# Minibinder substitutions against ribosomal RNA large subunit methyltransferase H

The target was ribosomal RNA large subunit methyltransferase H from unclassified Alphaproteobacteria.

Target sequence: MIHIDIIAVGKLRDKALLSLWQNYTKQLQWPLALYEIDARKPDGIEEKILEKINPRSHLFILDERGKSLPSPDFAKKLEDITTNGISTIQFIIGGADGLSDKIRQKADFLLSFGVQTWPHMLVRIMLAEQIYRARQILAGHPYHRE

Starting binder sequence: NEDDDDPDSLVGIAKQALRSQRKLVAEGRKPEFDPDSPVQALFAAALNGELTEDALVIVLAKGLPVNREPLRDLKEAIKKAEELLDQ

Structure prediction before any mutation:
């Protein structure tokens, strides 16, 4: 069974954003944990991220310089990870100031949502959407088209 | 007005995303959108002038229940948002 950790700089405070997040995460059939790191205390952000990294996980880092994966390819990548005996998959989302090279170097995969810059809170929402779609694809349910 | 420019609010974040995408287009580059992503499809429609910023925010705030409504109902969600704006 896949376990999802999302390690994100910044707290979702806006009620509409929180509702949009919950719209995907409440329907997700995989266990998901969100670790929010306080962006208002910039000292120690990197150390707090490092503390949450599970060395036995497969680590994705969201970075605009990374690779974009269509939903079927993303779903297959998650499936292959579990077939190789890794059950914990972690995603790191930086804040407005991004992530250091030290953090990026720890990634097993740098993931992108295209060449455009997305605000980090939207990256979090889009990630939840893509993880939900991946679960539906692997379960054999058609994601409703359009 | 109170939260329109708040970078942590839905409105502020949506405006920031559209501004960034429009800047990319002005530089002669093409934003990349996953056509099967409802969230990304909304931003693509707004960038192309097919959806206003206000309608975009309403649709996002309503929460597209992709597992309750077919994705083909995205057009209906946009129509409802535009109707709400006309009141």
């Amino acid at each position: 069974m896949i376990h999802i950790d999302i390690i994100a700089v910044g707290k979702l405070r806006d009620k509409a954003l929180l509702s949009l997040w919950q719209n995907y995460t409440k329907q997700l059939q995989w266990p998901l944990a969100l670790y929010e790191i306080d962006a208002r205390k910039p000292d120690g952000i990197e150390e707090k991220i490092l503390e949450k990294i599970n060395p036995r996980s497969h680590l994705f880092i969201l970075d605009e310089r990374g690779k974009s994966l269509p939903s079927p390819d993303f779903a297959k990548k998650l499936e292959d990870i579990t077939t190789n005996g890794i059950s914990t998959i972690q995603f790191i989302i930086g804040g407005a100031d991004g992530l250091s090279d030290k953090i990026r170097q720890k990634a097993d995969f740098l993931l992108s949502f295209g060449v455009q810059t997305w605000p980090h809170m939207l990256v979090r929402i889009m990630l939840a959407e893509q993880i939900y779609r991946a679960r539906q694809i692997l379960a054999g349910h058609p994601y409703h088209r359009e | 007005n109170e939260d329109d420019d708040d970078p942590d609010s839905l409105v502020g974040i949506a405006k920031q995303a559209l501004r960034s995408q429009r800047k990319l287009v002005a530089e002669g580059r093409k934003p990349e959108f996953d056509p099967d992503s409802p969230v990304q499809a909304l931003f693509a429609a707004a960038l192309n002038g097919e959806l206003t910023e206000d309608a975009l925010v309403i649709v996002l705030a309503k929460g597209l229940p992709v597992n309750r409504e077919p994705l083909r109902d995205l057009k209906e969600a946009i129509k409802k948002a535009e109707e709400l704006l006309d009141q």

All structures and binding effects described here came from computation, not from measurement.

Candidate 1. The substitution K62R left predicted binding about the same. Neither lysine nor arginine at this site in the binder's third helix made lasting contact with the target, and the positive charge was conserved. The starting design remained the parent sequence, on which each candidate was built and against which it was compared.

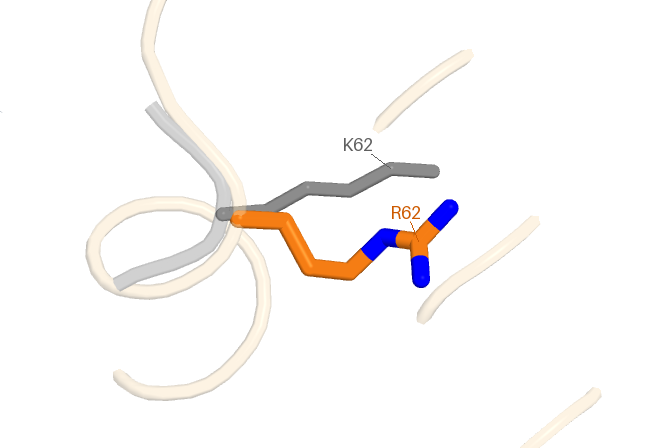
Close-up of K62R, with the old side chain gray and the new one orange; target residues, blue in other close-ups, are too distant to appear. The close-ups each come from a single predicted structure, whose polar contacts are dashed; the text follows the consensus of the predictions, so the two can differ.

Candidate 2. R29K and V39Y together were predicted to weaken binding. In the binder's second helix, Val39 had rested against target Met126 and Glu129. Tyr39 also reached target Ile125 and hydrogen-bonded to Tyr24, but the hydrogen bonds from binder Ser37 and the residue 39 backbone to target Glu129 disappeared. Binder loop residue 29 lost a faint contact with target Val115. The bulky ring may have shifted the helix, although neither substitution was tested alone.

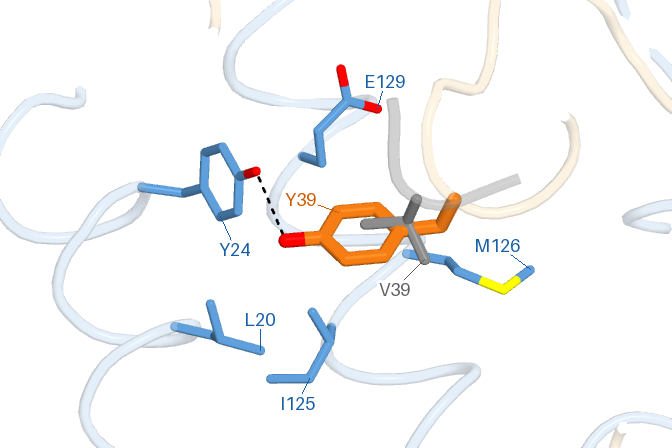
V39Y beside target Leu20, Tyr24, Ile125, Met126 and Glu129.

Candidate 3. With A17G and I58A, the modelled interaction got weaker. Ala17, in the binder's first helix, had sat against target Trp118 and Pro119, whereas glycine only grazed Pro119 and Leu122. Position 58 in the third helix had no stable target contact in either form. Glycine tends to loosen helices, and shortening isoleucine could have disturbed the binder's own packing, so either substitution might have been responsible.

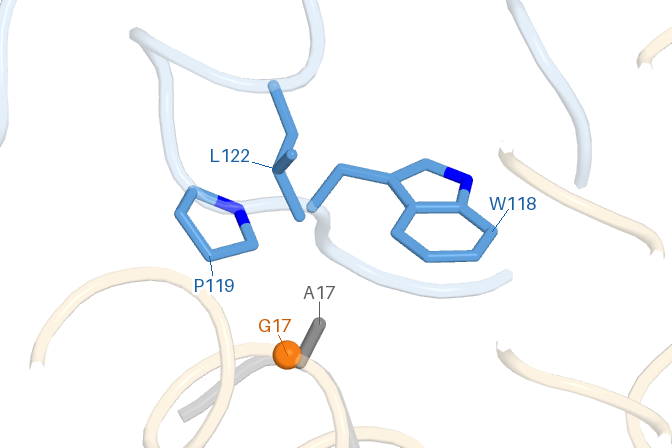
A17G with target Trp118, Pro119 and Leu122.

Candidate 4. Q40S produced a far poorer predicted binder. Gln40 had extended from the binder's second helix to lie against target Trp118 and Met126, which serine scarcely reached. The backbone hydrogen bond from binder Val39 to target Glu129 was also lost. Although glutamine has a polar tip, its methylene groups can cover nonpolar surface, and serine was probably too short to do so.

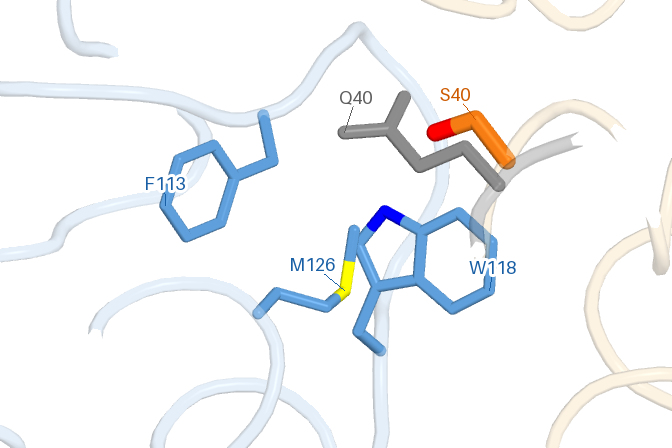
Q40S facing target Phe113, Trp118 and Met126.

Candidate 5. Q21L made little difference to predicted binding. In the binder's first helix, leucine kept glutamine's contact with target Gln116 and added one with Trp118, while binder Pro31 lost its packing against Gln116. A nonpolar side chain next to the tryptophan thus brought no net benefit, and the substitution was not kept.

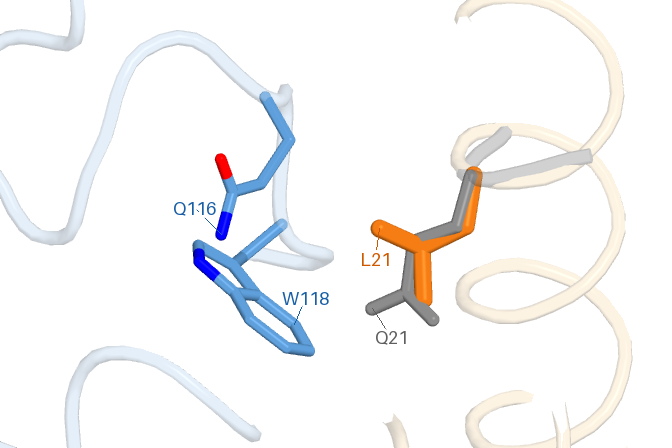
Q21L with target Gln116 and Trp118.

Candidate 6. The pair R29L and Q40F was predicted to destabilize the complex greatly. Binder Phe40 still met target Trp118 and Met126 and also reached Phe113. However, binder residues 29 and 32 lost contact with target Val115, and the Val39 backbone no longer bonded to target Glu129. A rigid ring may have fitted poorly where flexible glutamine had lain, though its effect could not be separated from that of R29L.

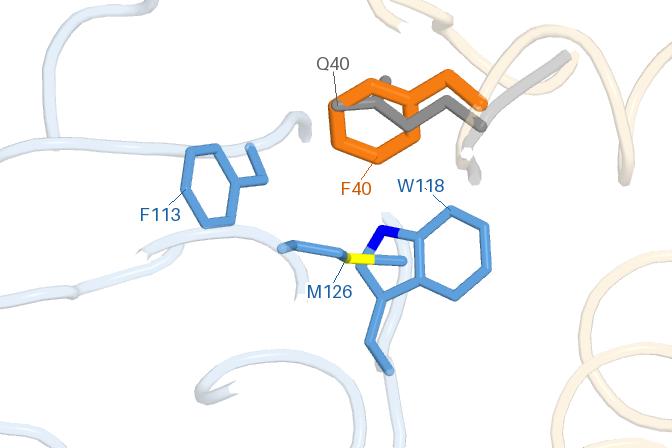
Q40F among target Phe113, Trp118 and Met126.

Candidate 7. Combining Q21I with E32Q left the modelled interaction essentially unchanged. Binder Ile21 touched target Trp118 as well as Gln116. In the binder's loop, Gln32 gave up contact with target Gly114 but stayed against Val115 and preserved the backbone hydrogen bond to Gln116. A bond made through the main chain needs no particular side-chain charge, which may explain the tolerance.

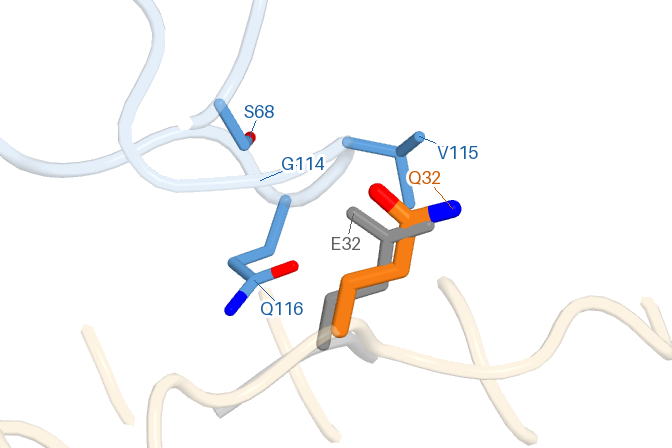
E32Q near target Ser68, Gly114, Val115 and Gln116.

Candidate 8. S20D with F33L gave about as good a predicted binder as the parent sequence. Binder residue 20 lost a glancing contact with target Thr117, while Leu33 took over the phenylalanine's place against target Trp118, suggesting that an aliphatic group could serve at this loop position. Binder Ser37 and Val39 lost their hydrogen bonds to target Glu129, so those bonds alone probably did not explain the earlier declines.

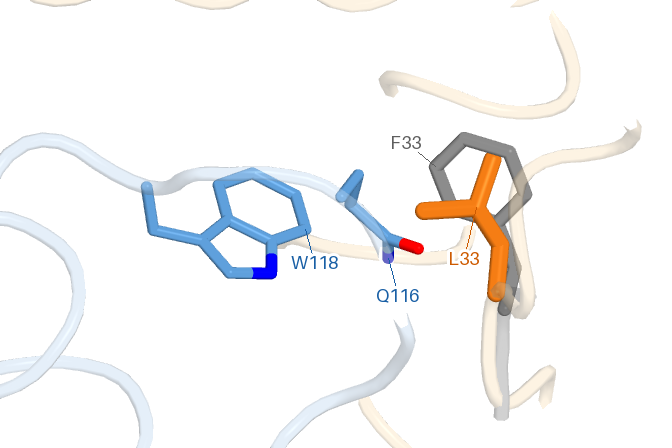
F33L alongside target Gln116 and Trp118.

Candidate 9. I13P was predicted to diminish binding sharply. Ile13, in the binder's first helix, had covered a hydrophobic patch formed by target Leu17, Pro119, Met121 and Leu122, of which proline retained only Pro119 and Met121. Nearby binder residues Leu10, Gln16 and Ala17 also lost contacts. Proline lacks the amide hydrogen that a helix uses for internal bonding, so it likely distorted this segment as well as covering less of the patch.

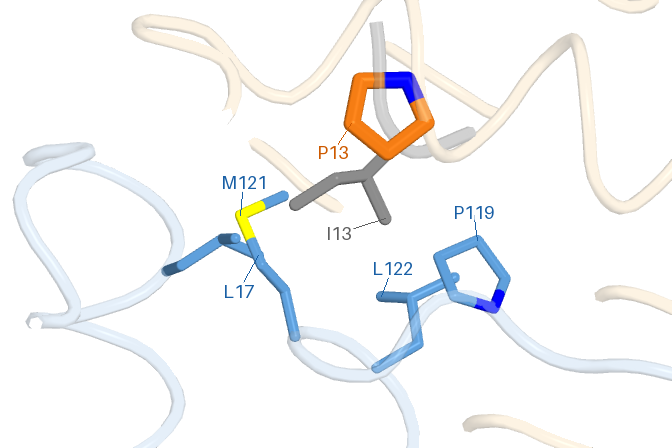
I13P with target Leu17, Pro119, Met121 and Leu122.

Candidate 10. Q21M and D36K had no clear effect on predicted binding. Binder Met21 added contact with target Trp118, while binder Ile13 and Ala17 slipped from target Leu17 and Trp118, respectively. Loop residue 36 kept its backbone hydrogen bond to target Arg133 despite the charge reversal, which suggested that its acidic side chain had contributed little.

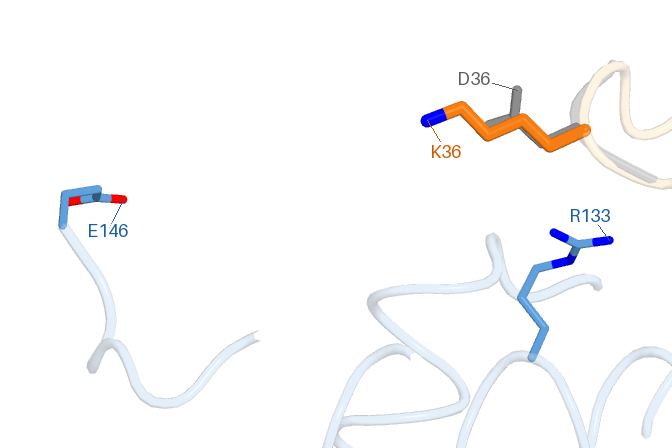
D36K near target Arg133 and Glu146.

Candidate 11. After D36R and L71M, the predicted stability of the complex was much the same. Binder Arg36 lost the backbone hydrogen bond and only brushed target Pro72 and Arg133. In the fourth helix, Met71 lacked leucine's marginal contacts with target His144, Arg145 and Glu146. These interactions appeared dispensable in this parent sequence.

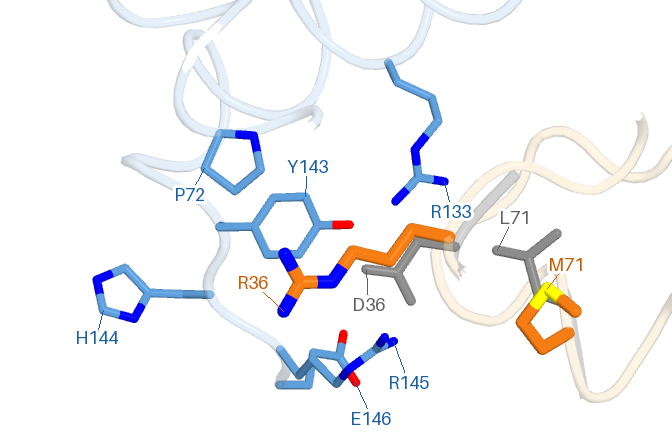
D36R and L71M with target Pro72, Arg133 and Tyr143 through Glu146.

Candidate 12. Q21M on its own was predicted neither to strengthen nor to weaken binding appreciably. Methionine again lay against target Gln116 and Trp118, and binder Asp34 gained a hydrogen bond to target Ser71. Binder Ile13 and Ala17 lost the same contacts as in candidate 10, so the gains and losses may have offset each other.

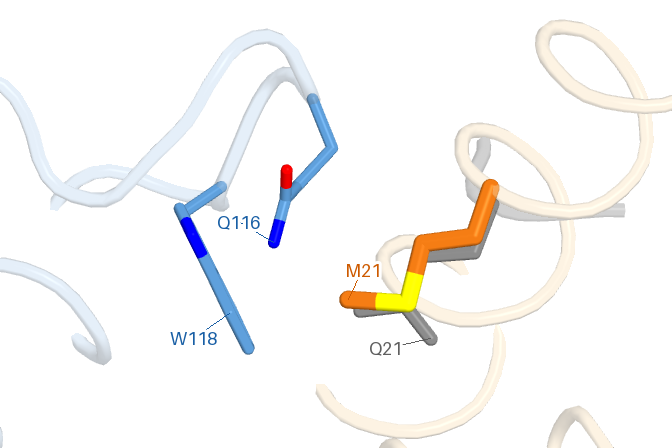
Q21M beside target Gln116 and Trp118.

Candidate 13. I13K together with L24P made a much poorer predicted binder. The complex could not be modelled reliably, leaving the new contacts unknown. In the parent sequence, binder Ile13 had occupied the hydrophobic patch and Leu24 had leaned on target Gln116. A charge on that patch and a proline in the first helix were both plausible causes.

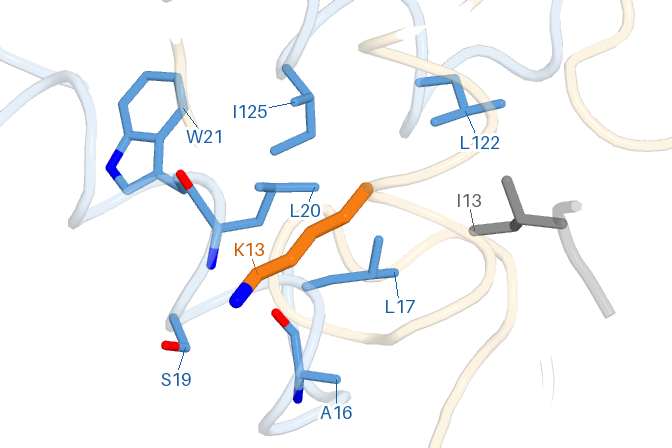
I13K laid onto the parent sequence's pose, near target residues including Leu17, Leu20, Trp21, Leu122 and Ile125.

Candidate 14. With P31T, the modelled interaction became weaker. Binder Pro31 had nestled against target Gln116, which threonine hardly touched, and binder Ala17 and Glu32 lost contact with target Trp118 and Val115, respectively. Because the Pro31 contact had vanished without penalty in candidates 5 and 7, proline may have mattered more for restraining the loop's shape.

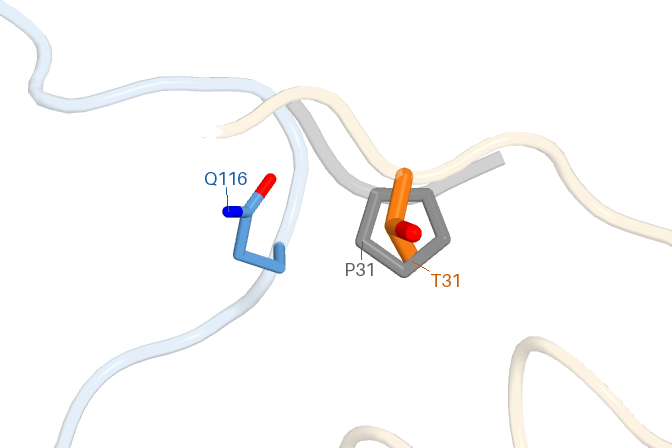
P31T next to target Gln116.

Candidate 15. A17L was predicted to weaken binding severely. Binder Leu17 kept alanine's contacts with target Trp118 and Pro119 and extended to Leu122. Elsewhere, binder Gln21 and Pro31 came away from target Gln116, and binder Leu10 from target Ala16, although new contacts formed with target Met121 and Tyr24. The larger side chain probably acted as a wedge where the first helix approached the target closely.

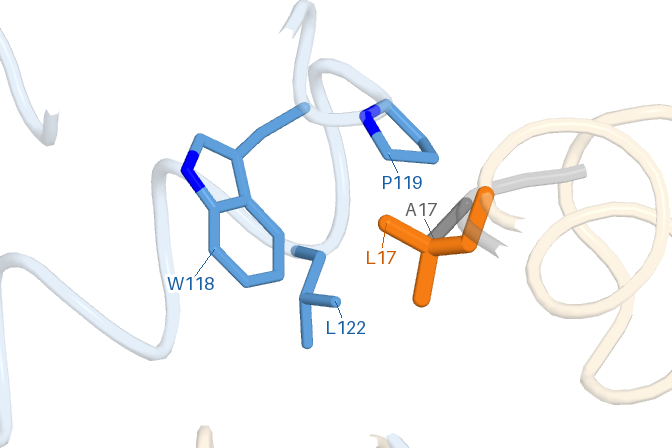
A17L against target Trp118, Pro119 and Leu122.

Candidate 16. K62R combined with D73K was predicted to strengthen binding, and this candidate became the parent sequence. Neither site, in the binder's third and fourth helices, touched the target consistently before or after. Binder Asn67 gained a hydrogen bond to target Tyr132, while binder Ile13 lost contact with target Leu17. Since K62R alone had been neutral, the charge reversal at position 73 was the likely contributor, alone or with Arg62, but direct contacts did not explain the gain.

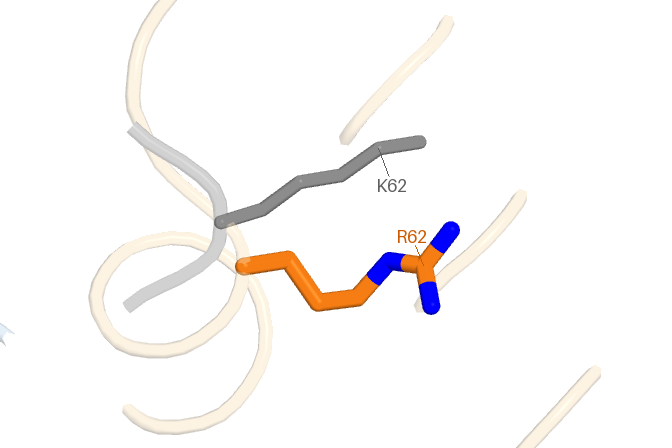
K62R, with no target residue near enough to be drawn.

Candidate 17. K75F was predicted to boost binding and was carried forward into the parent sequence. This fourth-helix position made no lasting target contact as either residue. However, binder Pro70 now settled against target Ala16 and Ser19, and binder Leu10 exchanged its backbone hydrogen bond to target Asp14 for packing. Binder Leu64 and Val66 lost contact with target Leu20 and Tyr132, respectively. Phenylalanine may have acted indirectly, by changing how the fourth helix and its preceding loop sat.

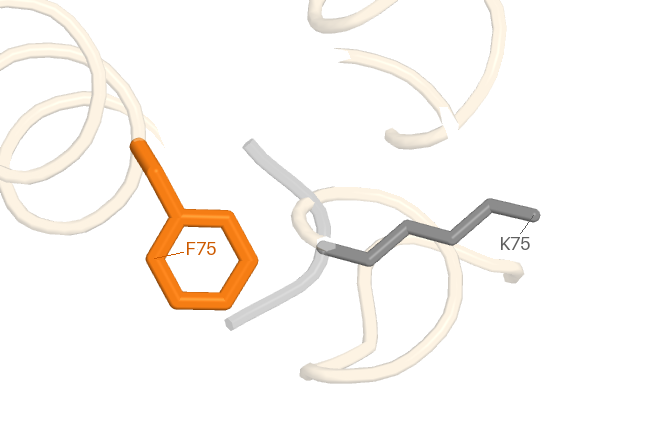
K75F, with the old binder laid onto the new pose and no target residue close enough to appear.

Candidate 18. Q21L, applied to the updated parent sequence, was predicted to diminish binding greatly and was not kept. As in candidate 5, leucine touched target Gln116 and Trp118. This time binder Ser20 lost a hydrogen bond to the backbone of target Thr117, and binder Leu24 came away from target Val115, while binder Leu10 and Glu32 regained some earlier contacts. The once neutral substitution may have become costly because the first helix now relied on different interactions.

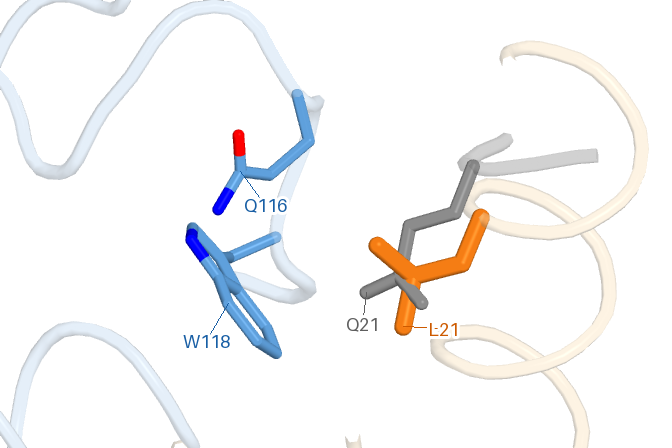
Q21L in the updated parent sequence, with target Gln116 and Trp118.

The best design was candidate 17, which carried K62R, D73K and K75F. It was a far better predicted binder than the starting design, and its interface was modelled with confidence.

Final binder sequence: NEDDDDPDSLVGIAKQALRSQRKLVAEGRKPEFDPDSPVQALFAAALNGELTEDALVIVLARGLPVNREPLRKLFEAIKKAEELLDQ

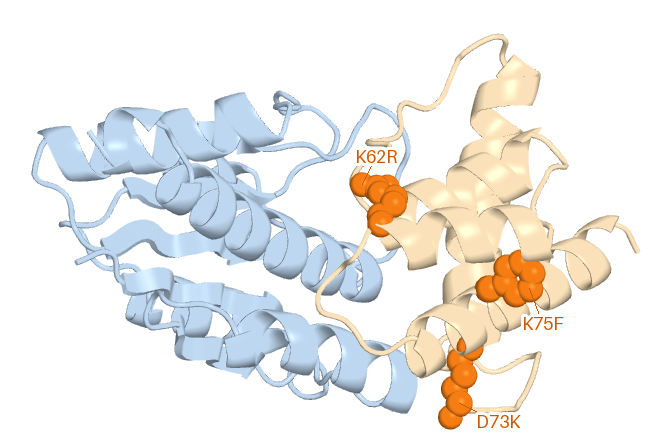
The whole final complex, with the target pale blue, the binder pale orange and side chains that differ from the start shown as orange spheres.

Overall, the predictions favored a binder that closely covered the nonpolar surface around target Trp118, Pro119, Leu122 and Met126. On the binder, this meant a hydrophobic residue such as isoleucine at 13, a small alanine at 17 and a long, flexible glutamine at 40. Binder Phe33 and Phe43 completed the cover, with leucine tolerated at 33 and position 43 untested. Alongside, binder Ser20, Gln21, Leu24, Pro31 and Glu32 held the target loop from Gly114 to Thr117, with proline preferred at 31 and, in the final design, glutamine preferred to leucine at 21. Charge at binder positions 32 and 36 seemed to matter little.

The predictions also favored Lys73, introduced with Arg62, and Phe75 in the binder's fourth helix. In the final model, binder Pro65, Val66, Asn67, Pro70, Leu71 and Lys73 lay along the target helix from Ala16 to Tyr24, while Phe75 made no steady contact itself. The predictions argued against proline in the first helix and against residues much larger or smaller at 17 or 40, and probably against a charge at 13 or a bulky ring at 39, though several of these were seen only in paired substitutions. Reaching more target residues with a bigger side chain was not enough to strengthen predicted binding.